The target was pyrroloquinoline quinone biosynthesis protein D from Paracoccus sanguinis, a small protein that helps make the redox cofactor for which it is named. The site was a surface formed mainly by β-strands and their connecting loops, with a helix alongside.

Target sequence: MSAALTDDGRATAGRADPSTASPAQAQPPAAGPGMGVTDRPVLPRGVRLHDDRVRGTKVLLGPETALMLDEIGAAIIAEIDGRRDVAEIGAALAGRYGADLDEVLPDIVEFLADMAGRRLVDQA

Starting binder, a 63-residue minibinder: QPDLILRYYDGGKEYTLSKEIVEKFKKWRRGEITAEELLEAAKSESEEAFVMIHLLIAYYEEQ

Predicted starting complex, target first:
Amino acid sequence: MSAALTDDGRATAGRADPSTASPAQAQPPAAGPGMGVTDRPVLPRGVRLHDDRVRGTKVLLGPETALMLDEIGAAIIAEIDGRRDVAEIGAALAGRYGADLDEVLPDIVEFLADMAGRRLVDQA
Amino acid sequence: QPDLILRYYDGGKEYTLSKEIVEKFKKWRRGEITAEELLEAAKSESEEAFVMIHLLIAYYEEQ
């Protein structure tokens, strides 16, 4: 019973058990840092994408914290320019990776909302 | 200054620097010890402390 496109088809729903992804928590932080497809993400002052060539990784680096990113997270952060909205960023990434925008956009939104909750991404 | 935290996005692994290393980091920021002294202290505590301190030094030296 594998799900459709990817095993994540469940993901759909699957792993994100209702117990951990309750609908009541779907609402983004009401004040400010929410992140939807029409918002324009920006890196806060003092936060930057750092290329750690010794370890071959990208790090979202600020004055008190370092977040080691995987390849996809780094690619999303690298598209942030303060001008494009999330939908435009998603389209660029979908084109680059040969992926279907409708499949990847929700994951991009979720990633950016998570970064906004950590105060590593703001809206312009 | 709040806690200094190294995080990995891939599953929520999180390494908070010890109080001792945080205090030495503050001394380095005030010019009271060298980056080499800070890095040696961090390396003696853990690989994660060494990584985080290396990144923080790069961060503040680039600014």
């Amino acid at each position: 019973m594998s799900a459709a496109l990817t095993d994540d088809g469940r993901a759909t729903a699957g792993r994100a058990d209702p117990s951990t992804a309750s609908p009541a928590q779907a609402q983004p932080p009401a004040a400010g840092p929410g992140m939807g497809v029409t918002d324009r993400p920006v890196l806060p002052r003092g936060v930057r994408l750092h290329d750690d060539r010794v370890r071959g990784t990208k790090v979202l680096l600020g004055p008190e914290t370092a977040l080691m990113l995987d390849e996809i997270g780094a690619a999303i952060i690298a598209e942030i320019d303060g001008r494009r909205d999330v939908a435009e960023i998603g389209a660029a990434l979908a084109g680059r990776y040969g992926a279907d925008l409708d499949e990847v956009l929700p994951d991009i939104v979720e990633f950016l909302a998570d970064m906004a909750g950590r105060r590593l991404v703001d809206q312009a | 200054q709040p806690d200094l935290i190294l995080r990995y996005y891939d599953g929520g692994k999180e390494y908070t620097l010890s109080k001792e290393i945080v205090e030495k980091f503050k001394k380095w920021r005030r010019g009271e010890i060298t980056a080499e002294e800070l890095l040696e202290a961090a390396k003696s505590e853990s690989e994660e402390a060494f990584v985080m301190i290396h990144l923080l030094i790069a961060y503040y030296e680039e600014q």

The binder initially made two kinds of contact. Its N-terminal segment and first strand formed backbone hydrogen bonds with target Glu64, Ala66 and Met68, while its third helix lay across a patch that included target Arg48, Arg55, Val59 and Leu61. Each design was made from the best one so far, called the reference, and compared with it. Every structure described here, and every gain, loss or lack of change, was estimated by computation rather than measured.

## Design 1: Y9I/E14V

Predicted affinity was much lower with Y9I/E14V. Binder Tyr9 had packed against target Leu67, Phe111 and Met115 and made a backbone hydrogen bond with Met68, whereas binder Glu14, on the second strand, had no persistent contact. The variant could not be placed reliably on the target, so neither mutation could be singled out.

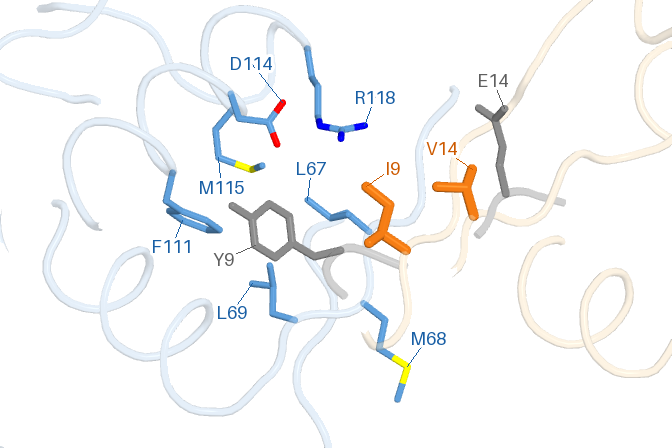
The Y9I/E14V design near target Leu67, Phe111 and Met115, with old side chains in gray, new ones in orange and target residues in blue. Dashes in these pictures mark polar contacts in a single prediction; the discussion ignores those that don't recur across predictions.

## Design 2: Y9N/L55Q

Y9N/L55Q was computed to be strongly unfavorable, and again no dependable binding arrangement emerged. Binder Leu55, on the third helix, had rested against target Val59. Both mutations put polar amides against nonpolar surface, where shedding water without gaining a hydrogen bond was probably costly.

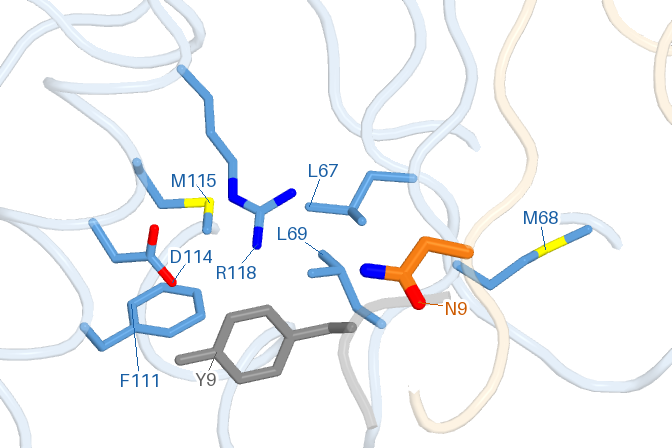
Y9N, laid onto the earlier design's pose, near target Leu67, Phe111 and Met115.

## Design 3: L4V/H54E

L4V/H54E outperformed the starting binder in silico. In the N-terminal loop, Val4 packed against target Glu64 as Leu4 had. On the third helix, His54 had only grazed target Arg55, but Glu54 formed a salt bridge with it. This charge pairing was the likeliest source of the gain, although it was not tested alone. Binder Tyr9 lost its contact with target Met115. The design became the reference.

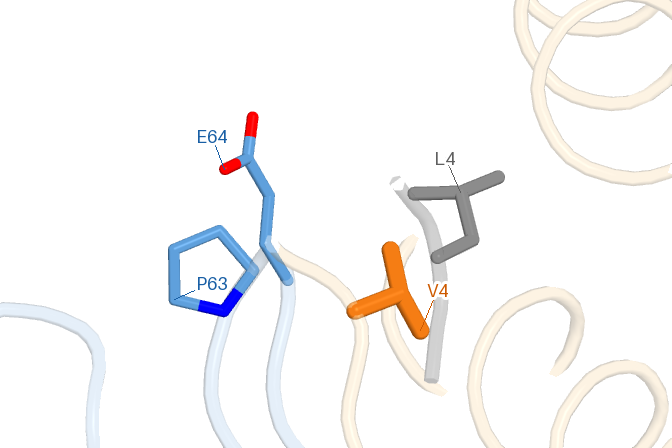
L4V beside target Pro63 and Glu64.

## Design 4: E54R/E62D

With E54R/E62D, predicted affinity was lower. Binder Asp62 kept the salt bridge that Glu62 had made with target Arg48. Binder Arg54 paired with target Asp52 and packed on target Val54, but it replaced the attraction to Arg55 with a close approach of like charges. The new salt bridge apparently did not make up for that reversal, though the shorter acid at position 62 may also have mattered.

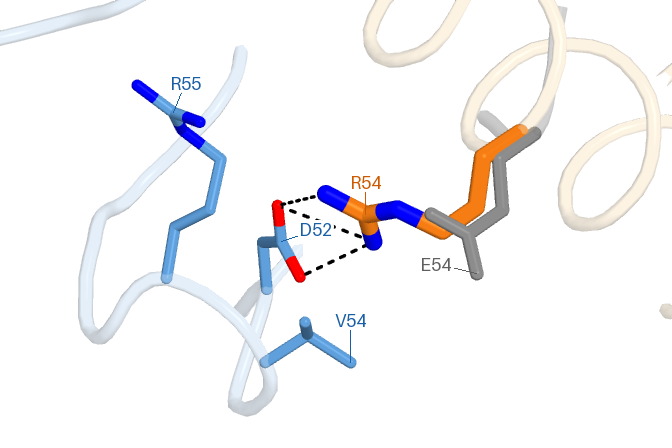
E54R among target Asp52, Val54 and Arg55.

## Design 5: L6Y/Y8F

The L6Y/Y8F design was far inferior by the score. Binder Leu6, just before the first strand, had touched both target Ala66 and Met68, while Tyr6 reached only Met68. Phe8 packed on Met68 as Tyr8 had. A bulky ring at position 6 may have fitted poorly, but these modest contact changes did not fully explain the loss.

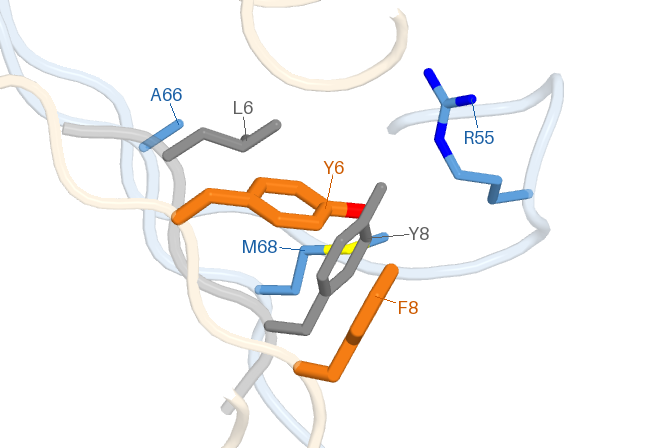
L6Y/Y8F near target Arg55, Ala66 and Met68.

## Design 6: I5V/Y9I

I5V/Y9I gave much higher predicted affinity. Binder Ile5 had made a backbone hydrogen bond with target Ala66, whereas Val5 only brushed Glu64. Binder Tyr9 had bonded to the backbone of Met68 and packed on Phe111. Ile9 instead paired with the backbones of both Ala66 and Met68 and packed against Leu67 and Arg118. Binder Arg7 also gained a hydrogen bond to target Thr65.

The changed partners suggested that the binder strand had slid along the target strand into a new register, which a β-branched residue such as isoleucine could suit. Y9I had also been part of the much poorer Design 1, so its effect evidently depended on the surrounding sequence. The new reference carried L4V/I5V/Y9I/H54E.

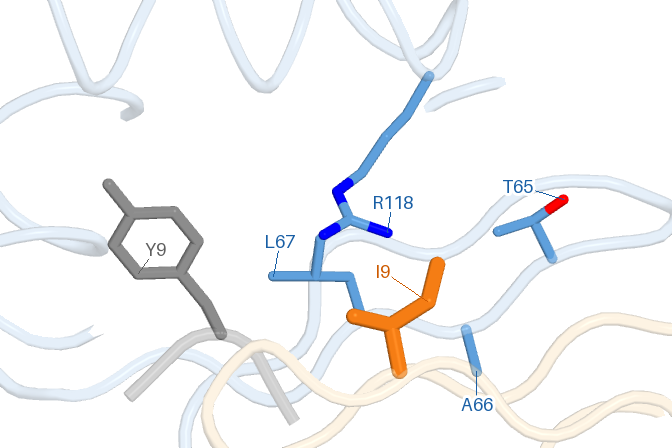
Y9I near target Thr65, Ala66, Leu67 and Arg118, with the old binder laid onto the new pose.

## Design 7: V51I/L55Y

V51I/L55Y underperformed the reference in silico by a wide margin. On the third helix, Ile51 packed on target Arg55 just as Val51 had. Binder Leu55 had lain against target Asp52, Val59 and Leu61. Tyr55 kept those neighbors, added His50, Ala66 and Met68, and formed a hydrogen bond with Asp52. More contact thus did not mean a better design, perhaps because the ring crowded a space suited to leucine.

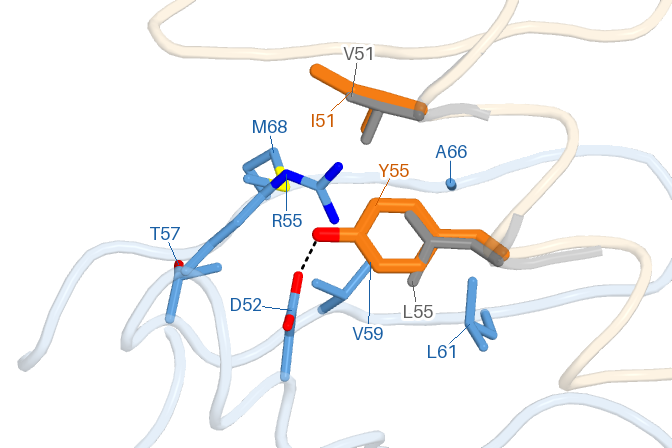
V51I/L55Y near target Asp52, Arg55, Val59 and Leu61, with the old binder laid onto the new pose.

## Design 8: E14V/V51I

Combining E14V with V51I was computed to be very unfavorable. In the current reference, binder Glu14 formed a salt bridge with target Arg118. Uncharged Val14 made no lasting contact, and binder Arg7 lost its hydrogen bond to Thr65. Since Ile51 still packed on target Arg55, the missing charge pair was the more plausible cause.

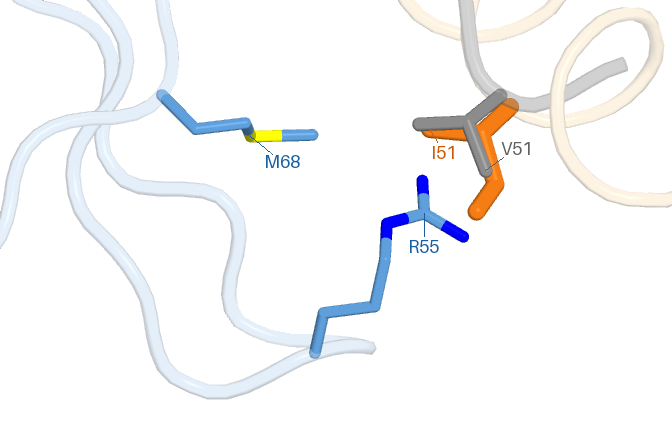
V51I beside target Arg55 and Met68.

## Design 9: Y8L/L55Y

Predicted affinity was far lower for Y8L/L55Y. On the first strand, Leu8 retained the contact of Tyr8 with target Met68 and added Ala66. Binder Tyr55 again spread beyond the leucine's footprint and hydrogen-bonded to target Asp52. A second poor result with a different partner mutation strengthened the suspicion that tyrosine did not suit position 55.

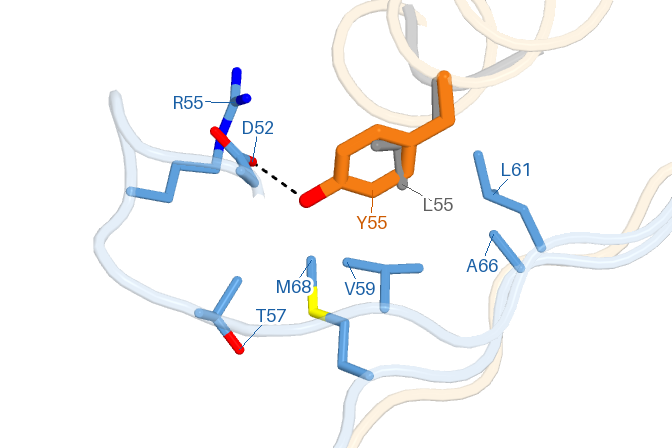
L55Y among target Asp52, Val59, Leu61, Ala66 and Met68.

## Design 10: Y8L/M52L

By the score, Y8L/M52L was greatly inferior. Binder Leu8 again touched target Ala66 and Met68. On the third helix, Met52 had packed on target Thr65 and Ala66, but Leu52 only skimmed Ala66. Binder Ile9 gained contact with Thr65, while binder Tyr59 lost a backbone hydrogen bond to Arg48. The two mutations together may have disturbed how the strand and helix sat on the target.

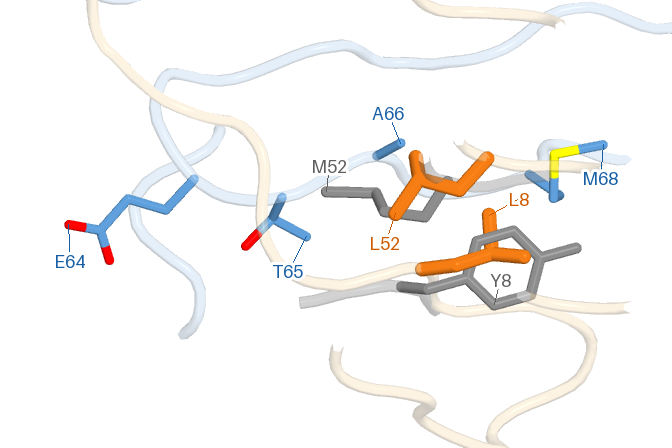
Y8L/M52L near target Thr65, Ala66 and Met68.

## Design 11: E14V/L55Y

In silico, E14V/L55Y underperformed severely. Binder Val14 made only glancing contact with target Arg118 in place of the salt bridge, and Tyr55 took up the same enlarged footprint as before. The binder also shifted on the target, and its Val4 left Glu64. Both the lost charge and the added bulk could have contributed.

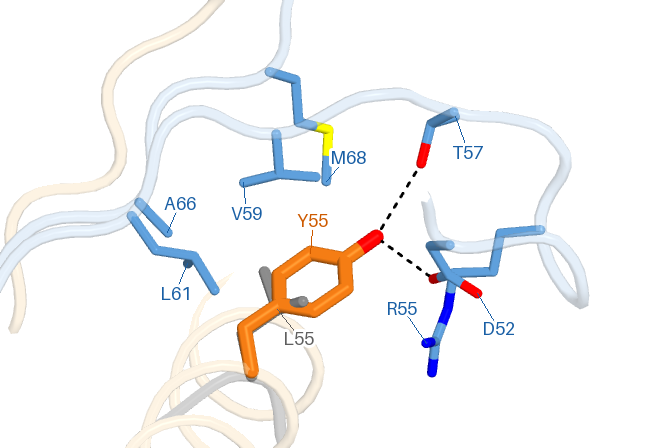
L55Y near target Asp52, Arg55, Val59 and Leu61.

## Design 12: G12N/L56K

G12N/L56K led to much lower predicted affinity. Binder Gly12, in the loop between the strands, had lightly touched target Arg118, and Asn12 had no steady partner. On the third helix, Leu56 had grazed target Gly62, Pro63 and Glu64, whereas Lys56 hydrogen-bonded to the Pro63 backbone. Binder Glu62 gained a hydrogen bond to His50, but Val4 and Leu6 lost contact with Glu64, and the Glu14 salt bridge with Arg118 disappeared. Glycine permits tight turns, so replacing it may have displaced Glu14.

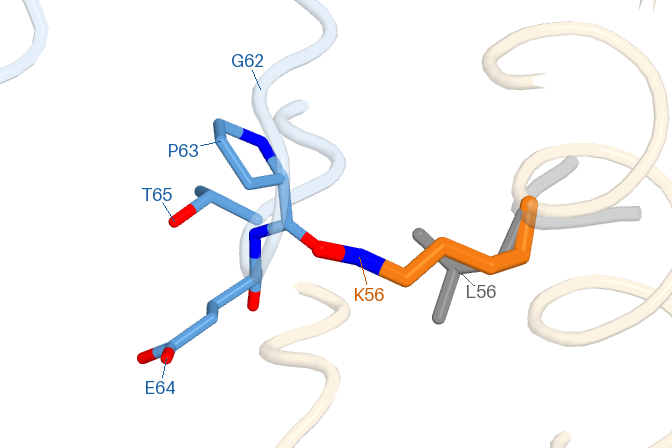
L56K beside target Gly62, Pro63 and Glu64.

## Design 13: R7E/Y8R

The R7E/Y8R pair was computed to be highly unfavorable. Binder Arg7 had made backbone hydrogen bonds with target Glu64 and Ala66 and had both packed on and hydrogen-bonded to Thr65. Glu7 kept only the backbone pairing with Ala66, and Arg8 hardly reached Met68, on which Tyr8 had packed. Binder Ile9 also lost Arg118, and Met52 lost Thr65. An acid near target Glu64 and a charge beside nonpolar Met68 probably both loosened the strand.

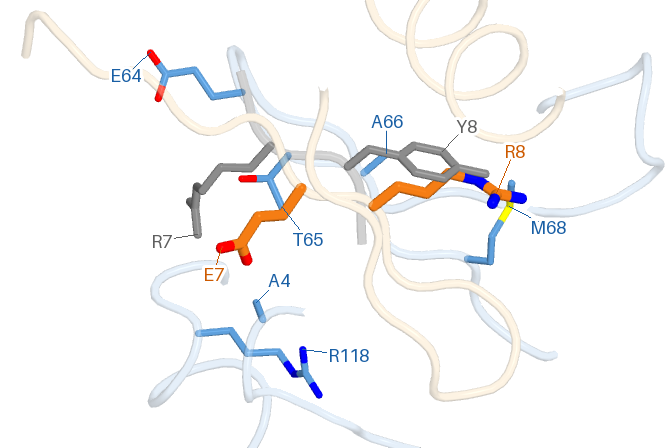
R7E/Y8R near target Glu64, Thr65, Ala66 and Met68.

## Design 14: L55N/A58S

L55N/A58S proved far inferior by the score. Binder Asn55 hydrogen-bonded to target Asp52 and still touched Leu61, but gave up the leucine's packing on Val59. A turn further along the helix, Ser58 brushed target His50, where Ala58 had made no regular contact. The hydrogen bond seemed a poor substitute for covering the nonpolar patch.

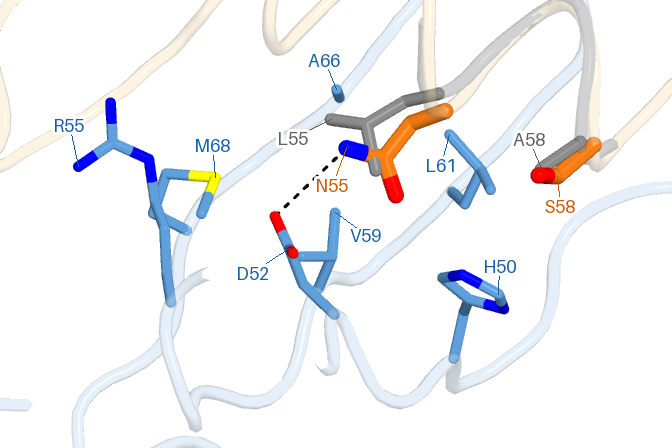
L55N/A58S near target His50, Asp52, Val59 and Leu61.

## Design 15: V5L/L55F

For V5L/L55F, predicted affinity was markedly lower. Binder Leu5, like Val5, scarcely touched target Glu64. Phe55 kept the contacts of Leu55 and added Ala66, but the binder moved. Its Arg7 lost the hydrogen bond to Thr65, and its Met52 came away from Thr65 and Ala66. Phenylalanine has no hydroxyl, so the result suggested that the ring itself had been the difficulty with tyrosine.

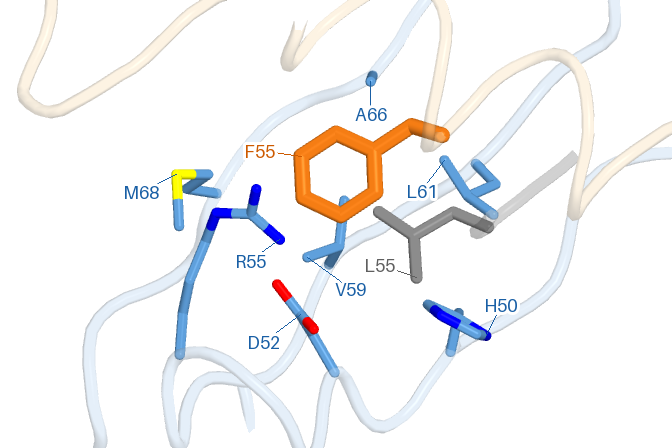
L55F among target Asp52, Val59, Leu61 and Ala66.

## Design 16: R7E/L55I

R7E/L55I greatly underperformed in silico and yielded no reliable model of the complex. It removed the binder arginine that had engaged target Thr65 and put a β-branched side chain, less suited to a helix, where Leu55 had met Val59 and Leu61. Because R7E had already appeared in a poor design, little could be concluded about isoleucine alone.

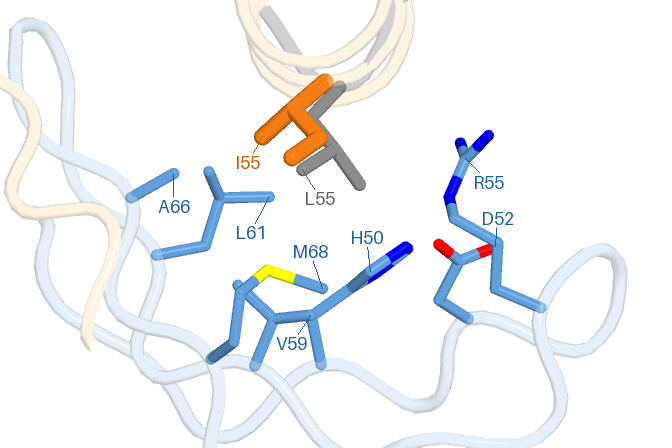
L55I, laid onto the earlier design's pose, near target Asp52, Val59 and Leu61.

## Design 17: M52L/A58I

M52L/A58I was computed to be favorable. This time binder Leu52 preserved the methionine's packing on target Thr65 and Ala66. Ile58 lightly touched target His50, which Ala58 had not steadily reached, and binder Leu56 now packed on Glu64. The helix may have settled more snugly, although neither mutation could be credited alone. The contrast with Design 10 suggested that Y8L had been the greater liability there, or that Leu52 needed Ile58. Both mutations were carried into the new reference.

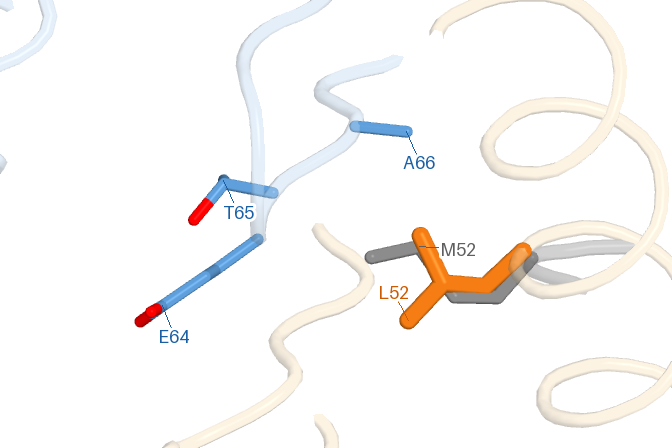
M52L beside target Glu64, Thr65 and Ala66.

## Design 18: V5A/D10G

Predicted affinity was much lower after V5A/D10G. Binder Ala5 remained at the fringe of target Glu64, as Val5 had been. Binder Asp10, on the first strand, had packed on target Met68, but Gly10 made almost no contact, and Arg7 no longer packed on Thr65. Glycine removes a side chain and frees the backbone, which could have destabilized the paired strand.

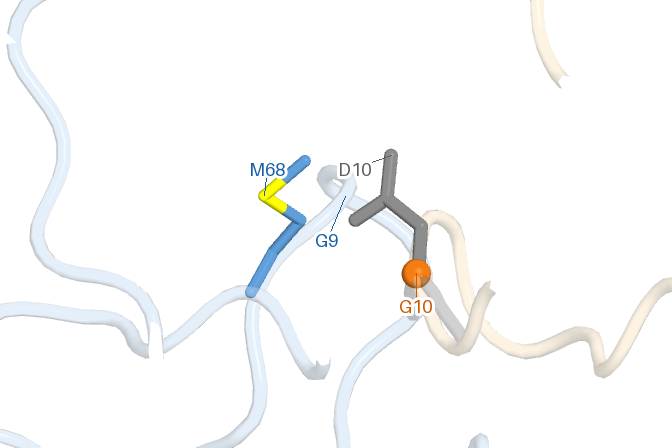
D10G near target Gly9 and Met68, with the old binder laid onto the new pose.

## Design 19: V51I/E54D

V51I/E54D was about equal to the reference by the score. Binder Ile51 kept the packing on target Arg55, and Asp54 kept the salt bridge with it. Position 54 thus appeared to depend more on charge than on length. The apparent tolerance of Ile51 also pointed to L55Y and E14V as the main liabilities in Designs 7 and 8. The reference was retained.

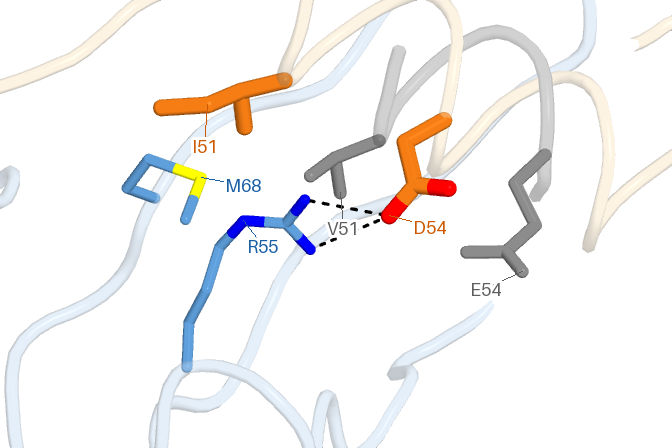
V51I/E54D near target Arg55 and Met68.

## The final design

The best binder was Design 17, which carried L4V/I5V/Y9I/M52L/H54E/A58I. Its predicted affinity was much higher than that of the starting binder, and its interface was modelled with confidence.

Final sequence: QPDVVLRYIDGGKEYTLSKEIVEKFKKWRRGEITAEELLEAAKSESEEAFVLIELLIIYYEEQ

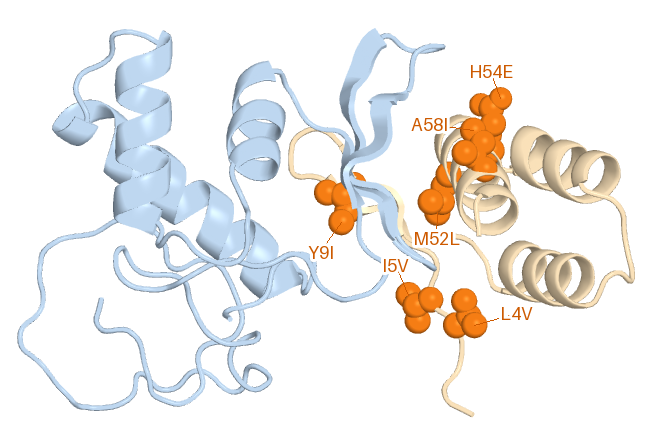
The final complex, with the target in pale blue, the binder in pale orange and the side chains that differ from the start as orange spheres.

The predictions favored a binder strand paired with the target backbone at Glu64, Ala66 and Met68. Along that strand they favored Arg7 against target Thr65, Tyr8 and Asp10 against Met68, and isoleucine at position 9, in the company of Val5, against Leu67 and Arg118.

On the third helix, they favored medium-sized nonpolar side chains: valine or isoleucine at 51, leucine at 52 together with isoleucine at 58, and above all Leu55 over target Val59. Binder Tyr59 and Tyr60, which were never varied, hydrogen-bonded to the backbones of target Gly46 and Pro63, respectively. Acidic residues at binder positions 14, 54 and 62 matched target Arg118, Arg55 and Arg48.

Although mutations were always tested in pairs, the predictions argued against aromatic or polar residues at position 55, against removing the charge at 14 or reversing it at 7 or 54, and against glycine at 10. Added contacts were generally no advantage when they came at the cost of the helix's fit or the strand's pairing.